Student: What surface of the target does the binder cover?

Tutor: The site runs along the helices of a phasin domain-containing protein from Sphingomonadales, where alanines and larger hydrophobic side chains alternate with polar patches. The structures, and every verdict on binding, are computed rather than measured.

Student: The target sequence is: MAKDPGKGSIDDMAEPLKAAGEAMKASGQKAAENSAALATRVIDHAEANTREAFAALRAAAQANSLPEVLELQTRYMQEQGNRSMTQVKEISEMIARFGRDSIETFKR

The starting minibinder is: NKFRRKVFGKVTKFAILEVVFQVTLFAKALRILDKIADGGDEEDIEKELKKLPDLTKDWQEIQGEIQEDLVELVEEDDD

The two are predicted to dock like this:
């Protein structure tokens, strides 16, 4: 039957991505002082994740057997899963701190 | 060589999905910061923040499926 009529297909993602891009422009200028540390942390996370992904691809290409590729891939997946959980927690805690600081300023 | 292409396909798909996940997370984080800057409600902001780890759970399920496919490929090639 229809899989997910409410779930967006790739074709339906174009308009939400455009709206996200516009919000990023407006938020980036307003939040430059308050979120520079947040943006830097997200960029550091993306760089680390991308570097590890390419290292895993390179190691798999140089492996001499399929069991060796499986071992390398399993280790990479476990490390990336743990890293992603830590990364999301760090970002969430930073945003919560910025929210508390903004509310405290507004109260004054 | 033959099975190497199948394995590369799975590993490449995983790397692409990781990039999509990071972009999605970053866009959601920026929307929350925009709500904070506009003076959004503290409870609404906290609820949105608590939803971010759900993306990680969805991502981990996809990782598990790809790993299961890789195990099956190795077992079939061994005989």
């Amino acid at each position: 039957m229809a899989k997910d009529p409410g779930k967006g297909s790739i074709d339906d993602m174009a308009e939400p991505l455009k709206a996200a891009g516009e919000a990023m422009k407006a938020s980036g200028q307003k939040a430059a002082e308050n979120s520079a540390a947040l943006a830097t942390r997200v960029i550091d996370h993306a760089e680390a994740n991308t570097r590890e992904a390419f290292a895993a691809l390179r190691a798999a290409a140089q492996a001499n057997s399929l069991p060796e590729v499986l071992e390398l891939q399993t280790r990479y997946m476990q490390e990336q899963g743990n890293r992603s959980m830590t990364q999301v927690k760090e970002i969430s805690e930073m945003i919560a701190r910025f929210g508390r600081d903004s509310i405290e300023t507004f109260k004054r | 060589n033959k099975f190497r292409r199948k394995v590369f396909g799975k590993v490449t798909k995983f790397a692409i999905l990781e990039v999509v996940f990071q972009v999605t997370l970053f866009a959601k984080a920026l929307r929350i910061l925009d709500k904070i800057a506009d003076g959004g409600d503290e409870e609404d902001i906290e609820k949105e923040l608590k939803k971010l780890p759900d993306l990680t759970k969805d991502w981990q399920e996809i990782q598990g499926e790809i790993q299961e496919d890789l195990v099956e490929l190795v077992e079939e090639d061994d005989d």

It has no reliable pose on the target, so its contacts are unknown. Take F to Y at position 8 with Q to N at position 22. Is their effect on affinity enhancing, neutral or detrimental?

Tutor: Neutral, by prediction. Adding a hydroxyl and shortening an amide side chain leave the pose unresolved, and the start remains the running best.

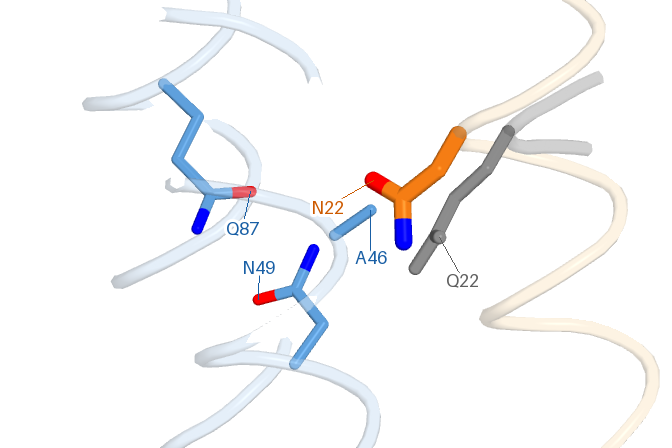
Q to N at binder position 22, with the old side chain gray, the new one orange, and target A46, N49 and Q87 blue. These views use one predicted model apiece and draw its polar contacts as dashes; some don't hold up in repeat predictions, and the text doesn't count them.

Student: If we swap in L to M at position 33 and L to A at position 52, one on each binder helix, does it hold on any differently?

Tutor: Not really; predicted binding is about as before, still without a dependable pose.

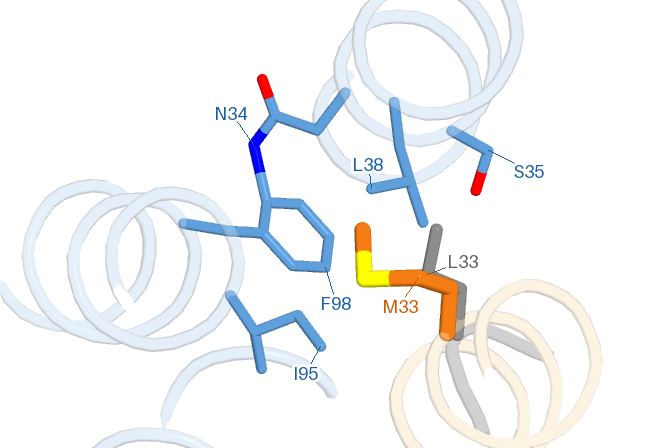
L to M at position 33, the old binder overlaid on the new pose, with target N34, L38 and F98.

Student: Do T to R at position 12 and Q to S at position 60 strengthen or weaken the complex?

Tutor: Neither, as modelled. A positive charge on the first helix and a smaller polar group on the second leave the placement uncertain.

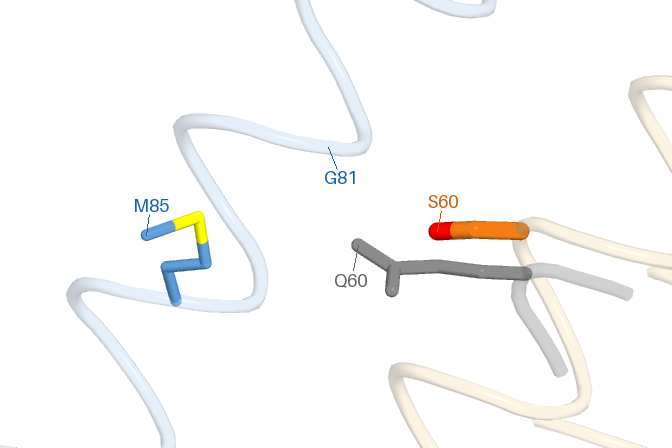
Q to S at position 60, with target G81 and M85.

Student: Do E to D at position 18 and V to L at position 74 weaken the interaction?

Tutor: No, the computed interaction is essentially unaffected. Both changes conserve side-chain chemistry, and no trustworthy contacts emerge.

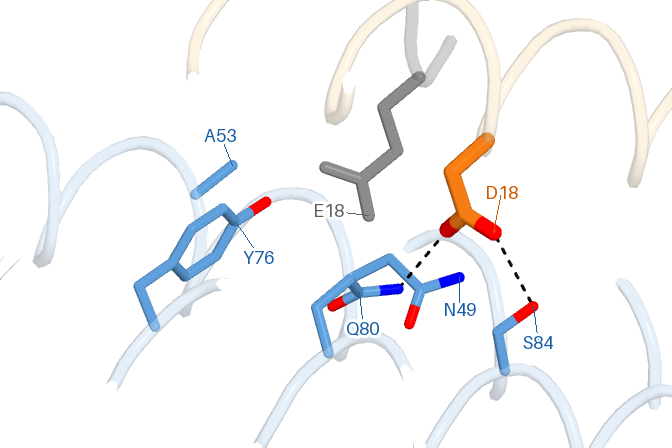
E to D at position 18, with target N49, Y76 and Q80.

Student: Explain what F to M at position 3 and V to N at position 74, near the binder's two ends, do to binding.

Tutor: They leave predicted binding about unchanged and the pose unsettled. None of the changes so far is kept.

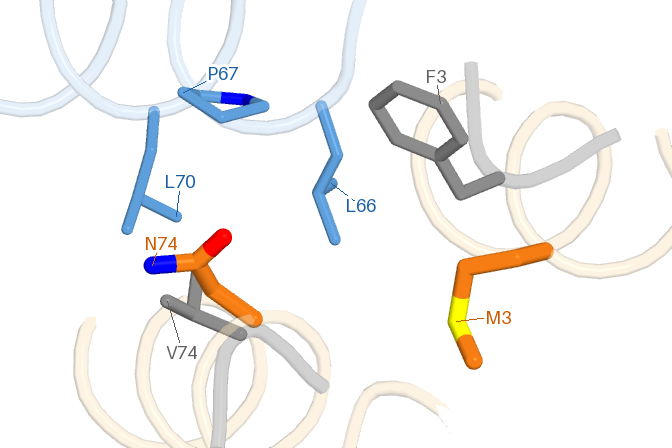
V to N at position 74 and F to M at position 3, the old binder overlaid on the new pose, with target L66, P67 and L70.

Student: Sort V to I at position 11 with A to P at position 15, both in the first helix: stronger binder, weaker binder or no change?

Tutor: A far stronger predicted binder, and the new running best. It now has a clear pose, with binder I11 against target L57 and Q73, and binder P15 against target A53, F54 and L57. Proline often disrupts a helix, but here its compact ring, or a bend it introduces, may suit this hydrophobic patch, while isoleucine adds nonpolar bulk. The trial cannot separate their contributions.

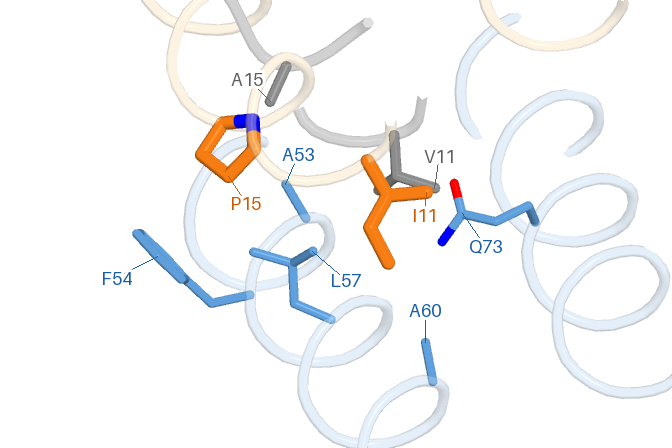
V to I at position 11 and A to P at position 15, with target A53, F54, L57 and Q73.

Student: Binder F21 now rests on target S84, while binder Q67 hydrogen-bonds to target T74 and touches M77. How would you classify F to L at position 21 with Q to N at position 67?

Tutor: Detrimental to predicted affinity, so neither stays. Binder L21 has no stable partner, and N67 keeps target M77 but loses the hydrogen bond. Both replacements may simply be too short. Binder F3 and V7 also lose contacts.

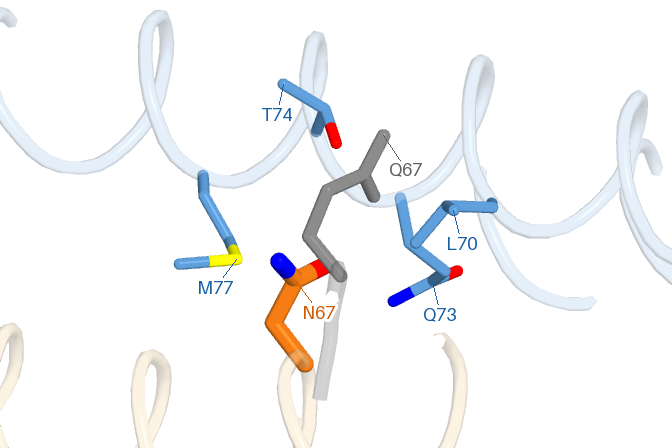
Q to N at position 67, with target T74 and M77.

Student: Binder F14 lies against target Y76 and M77, and binder L73 grazes target L66. With F to M at position 14 and L to M at position 73, is the hold any different?

Tutor: Not really; it is modelled as much the same, and the running best stands. Binder M14 keeps only target Y76, binder M73 settles against target L66, and binder E18 loses its salt bridge to target R83. Gains and losses may cancel.

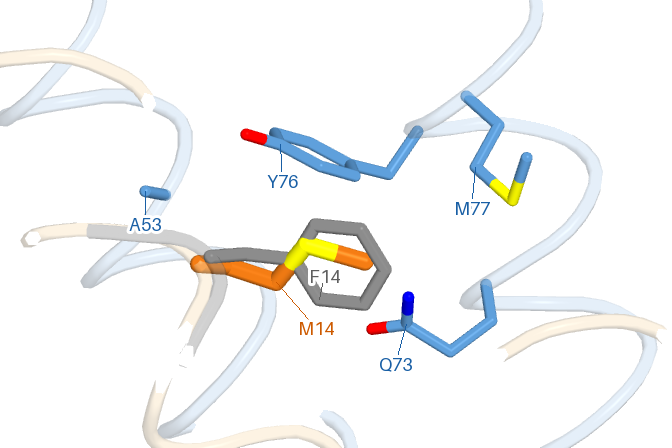
F to M at position 14, with target Y76 and M77.

Student: Binder L33 meets target N34, L38 and F98, and binder F14 still has target Y76 and M77. Do F to Q at position 14 and L to S at position 33 strengthen or weaken the complex?

Tutor: They strengthen it in the prediction, and both join the running best. Binder Q14 stays against target Y76 and hydrogen-bonds to Q73, while binder I66 picks up target M77. Binder S33 only brushes the leucine's former partners. An amide may suit the partly polar surroundings of position 14, though either change could account for the gain.

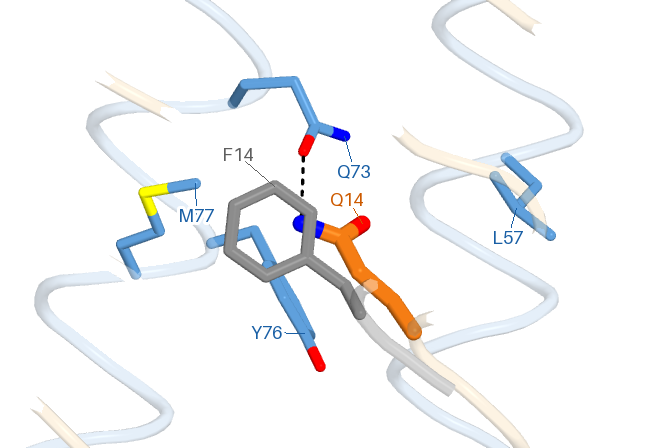
F to Q at position 14, with target Q73, Y76 and M77.

Student: Binder P15 sits on target A53, F54 and L57, and binder L73 just reaches target L66. Do P to L at position 15 and L to M at position 73 weaken the interaction?

Tutor: Yes, the predicted interaction weakens greatly, and both are dropped. Binder L15 retains only target A53, M73 has no lasting contact, and binder Q22 and T56 lose packing. The same methionine was tolerated in an earlier pair, so losing proline's shape is the likelier cause.

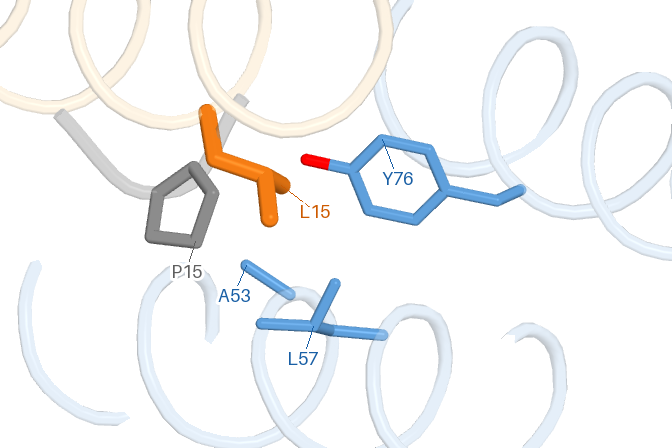
P to L at position 15, the old binder overlaid on the new pose, with target A53, L57 and Y76.

Student: Binder G40, in the loop, has no consistent partner, and binder L52 leans on target S92. What do G to A at position 40 and L to V at position 52 do?

Tutor: They impair computed binding and are not kept. Binder V52 only skims target V88 and S92, and binder T56 loses target V88. Valine's shorter reach could be responsible, as could a less flexible loop.

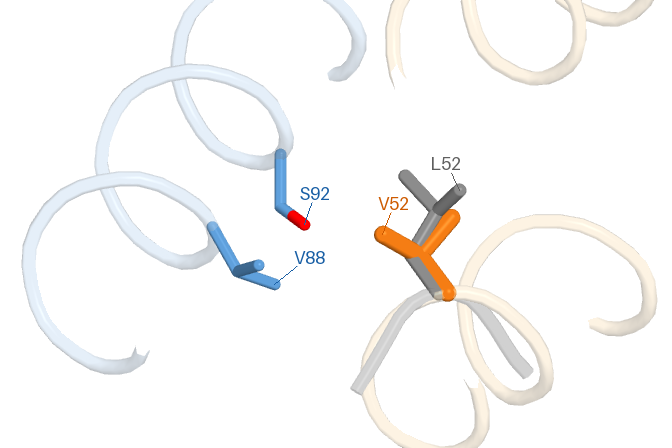
L to V at position 52, the old binder overlaid on the new pose, with target V88 and S92.

Student: Binder R4 hydrogen-bonds to the backbone of target A61 and A63, and binder L25 lies against target V88 and I91. Which bin takes R to K at position 4 with L to G at position 25: stronger, weaker or no change?

Tutor: Far weaker, by prediction, so the running best stays. There is no longer a reliable pose. Glycine removes a hydrophobic side chain and tends to destabilize helices, while lysine lacks arginine's spread of hydrogen-bond donors. Either could matter.

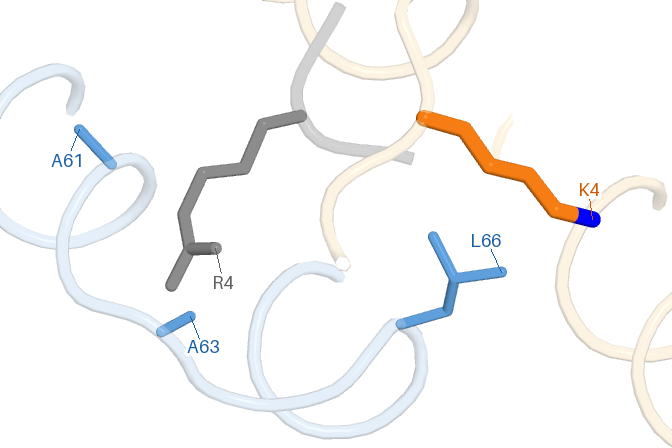
R to K at position 4, with target A61, A63 and L66.

Student: Binder K10 makes no persistent contact, and binder V19 grazes target T50. Is K to L at position 10 with V to I at position 19 enhancing, neutral or detrimental?

Tutor: Enhancing for modelled affinity, and both carry forward. Their own contacts are unchanged and don't explain it. Elsewhere, binder R4 gains target L66, binder T12 regains target L57, and binder E18 recovers a hydrogen bond to target Q80, although hydrogen bonds to target A63 and Q73 disappear. The helix may sit a little differently.

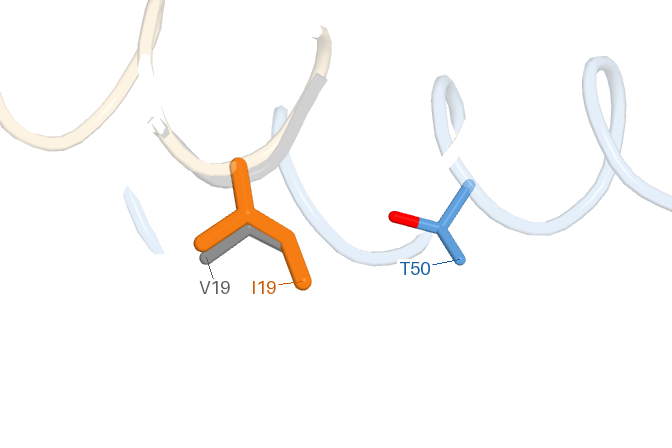
V to I at position 19, with target T50.

Student: Binder T12 rests on target L57, and binder Q63 brushes target M77. If we swap in T to A at position 12 and Q to M at position 63, does the hold change?

Tutor: Yes, it is expected to loosen, so neither is retained. Binder A12 hardly reaches target L57, while binder M63 lies against target Y76 and M77. Binder R4, V7 and F8 each lose some packing, which may outweigh the added contacts.

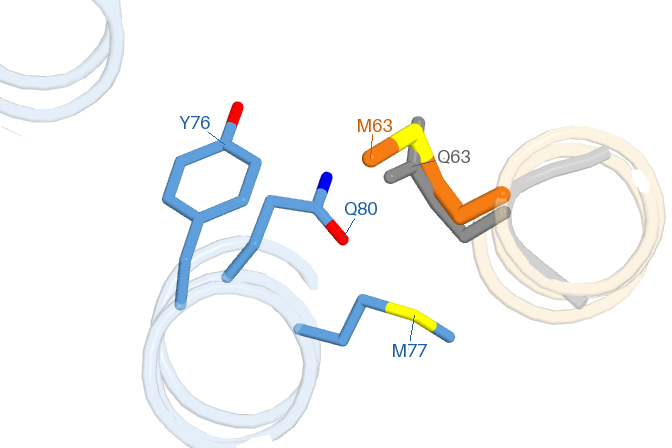
Q to M at position 63, the old binder overlaid on the new pose, with target Y76, M77 and Q80.

Student: Binder F8 covers target A60 and A61, and binder L49 meets target S92 and I95. Do F to L at position 8 and L to H at position 49 strengthen or weaken the complex?

Tutor: They weaken the predicted complex and are discarded. Binder L8 keeps only target A61. Binder H49 retains both partners, adds target A96 and hydrogen-bonds to S92, but binder I66 loses target M77. New hydrogen bonds apparently cannot offset the lost packing.

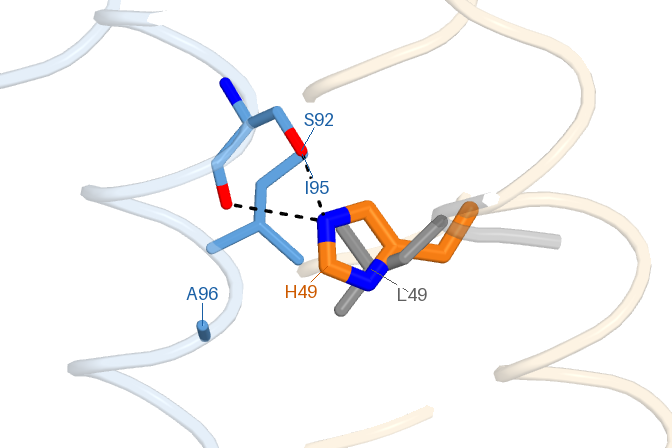
L to H at position 49, with target S92, I95 and A96.

Student: Binder L49 still meets target S92 and I95, and binder P53 touches target V88. Do L to Y at position 49 and P to K at position 53 weaken the interaction?

Tutor: Yes, as computed they do, and the running best stands. Binder Y49 touches target I95 and hydrogen-bonds to the backbone of I95 and A96, while binder K53 only skims target V88 and S92. This stretch may prefer compact nonpolar partners.

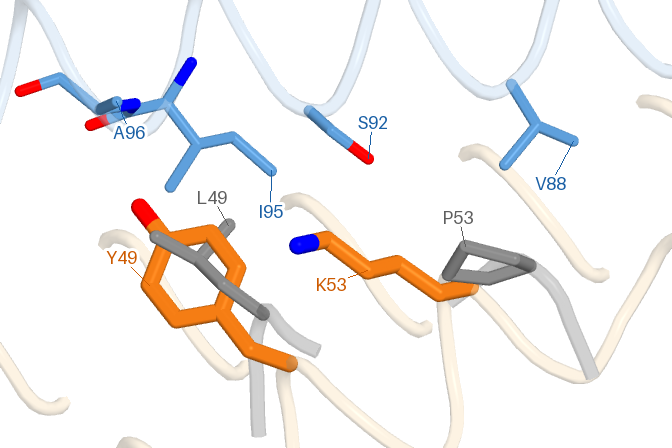
L to Y at position 49 and P to K at position 53, with target V88, S92, I95 and A96.

Student: Binder Q22 lies against target H45 and A46 and hydrogen-bonds to Q87; binder Q63 brushes target M77. Explain what Q to H at position 22 and Q to M at position 63 do.

Tutor: They severely impair predicted binding, so neither stays. Binder H22 keeps those partners and adds a hydrogen bond to target N49, and binder M63 again meets target Y76 and M77. Binder R4 and I66 lose packing, but the contacts don't explain so large a drop.

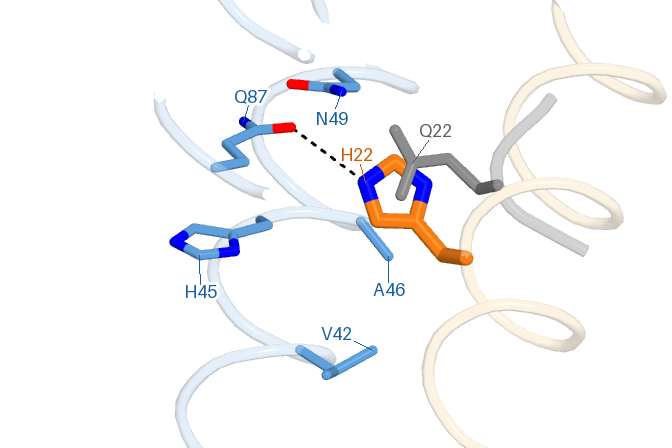
Q to H at position 22, with target H45, A46, N49 and Q87.

Student: Binder F8 covers target A60 and A61, and binder A37 grazes target S27 and A31. Sort F to L at position 8 with A to Q at position 37: stronger, weaker or no change?

Tutor: A far weaker binder in the model, and it is set aside. Binder Q37 settles on target A31, but binder L8 has no stable contact, and R4 and I66 again lose packing. Both trials with leucine at position 8 fare worse, suggesting that a broad ring covers the target's alanines better, though neither isolates it.

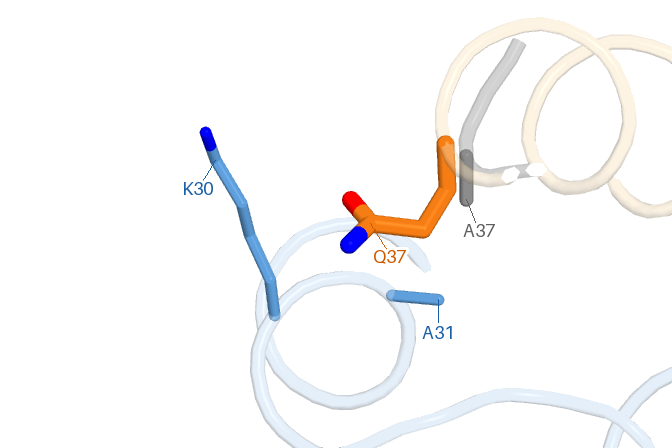
A to Q at position 37, the old binder overlaid on the new pose, with target K30 and A31.

Student: Which design is best overall?

Tutor: The one carrying L10, I11, Q14, P15, I19 and S33, which has a confidently modelled interface and far better predicted binding than the start: NKFRRKVFGLITKQPILEIVFQVTLFAKALRISDKIADGGDEEDIEKELKKLPDLTKDWQEIQGEIQEDLVELVEEDDD

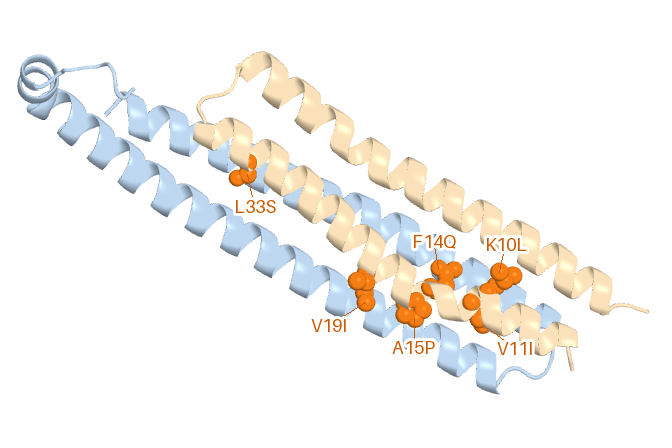
The final complex, with the target pale blue, the binder pale orange, and side chains that differ from the start as orange spheres.

Student: So what does this target want from a binder?

Tutor: The predictions favor a close nonpolar fit around target A53, F54 and L57, supplied by binder I11 and P15 with T12 alongside. They also favor aromatic binder F8 over target A60 and A61, and nonpolar binder L25, L49, L52 and P53 along the target helix from V88 to I95.

Polar side chains appear to need reach. Binder R4 bonds to the target's A61 backbone, binder E18 to target N49, Y76, Q80 and R83, binder Q22 to target Q87, and binder Q67 to target T74. Binder positions 14 and 33 do not need large hydrophobic residues.

Since the changes come in pairs, the cautions are inferences: avoid replacing binder P15, shrinking the side chains at positions 8, 12, 21, 25 and 52, or putting methionine at 63. Extra hydrogen bonds do not ensure better predicted binding, especially when packing is lost elsewhere.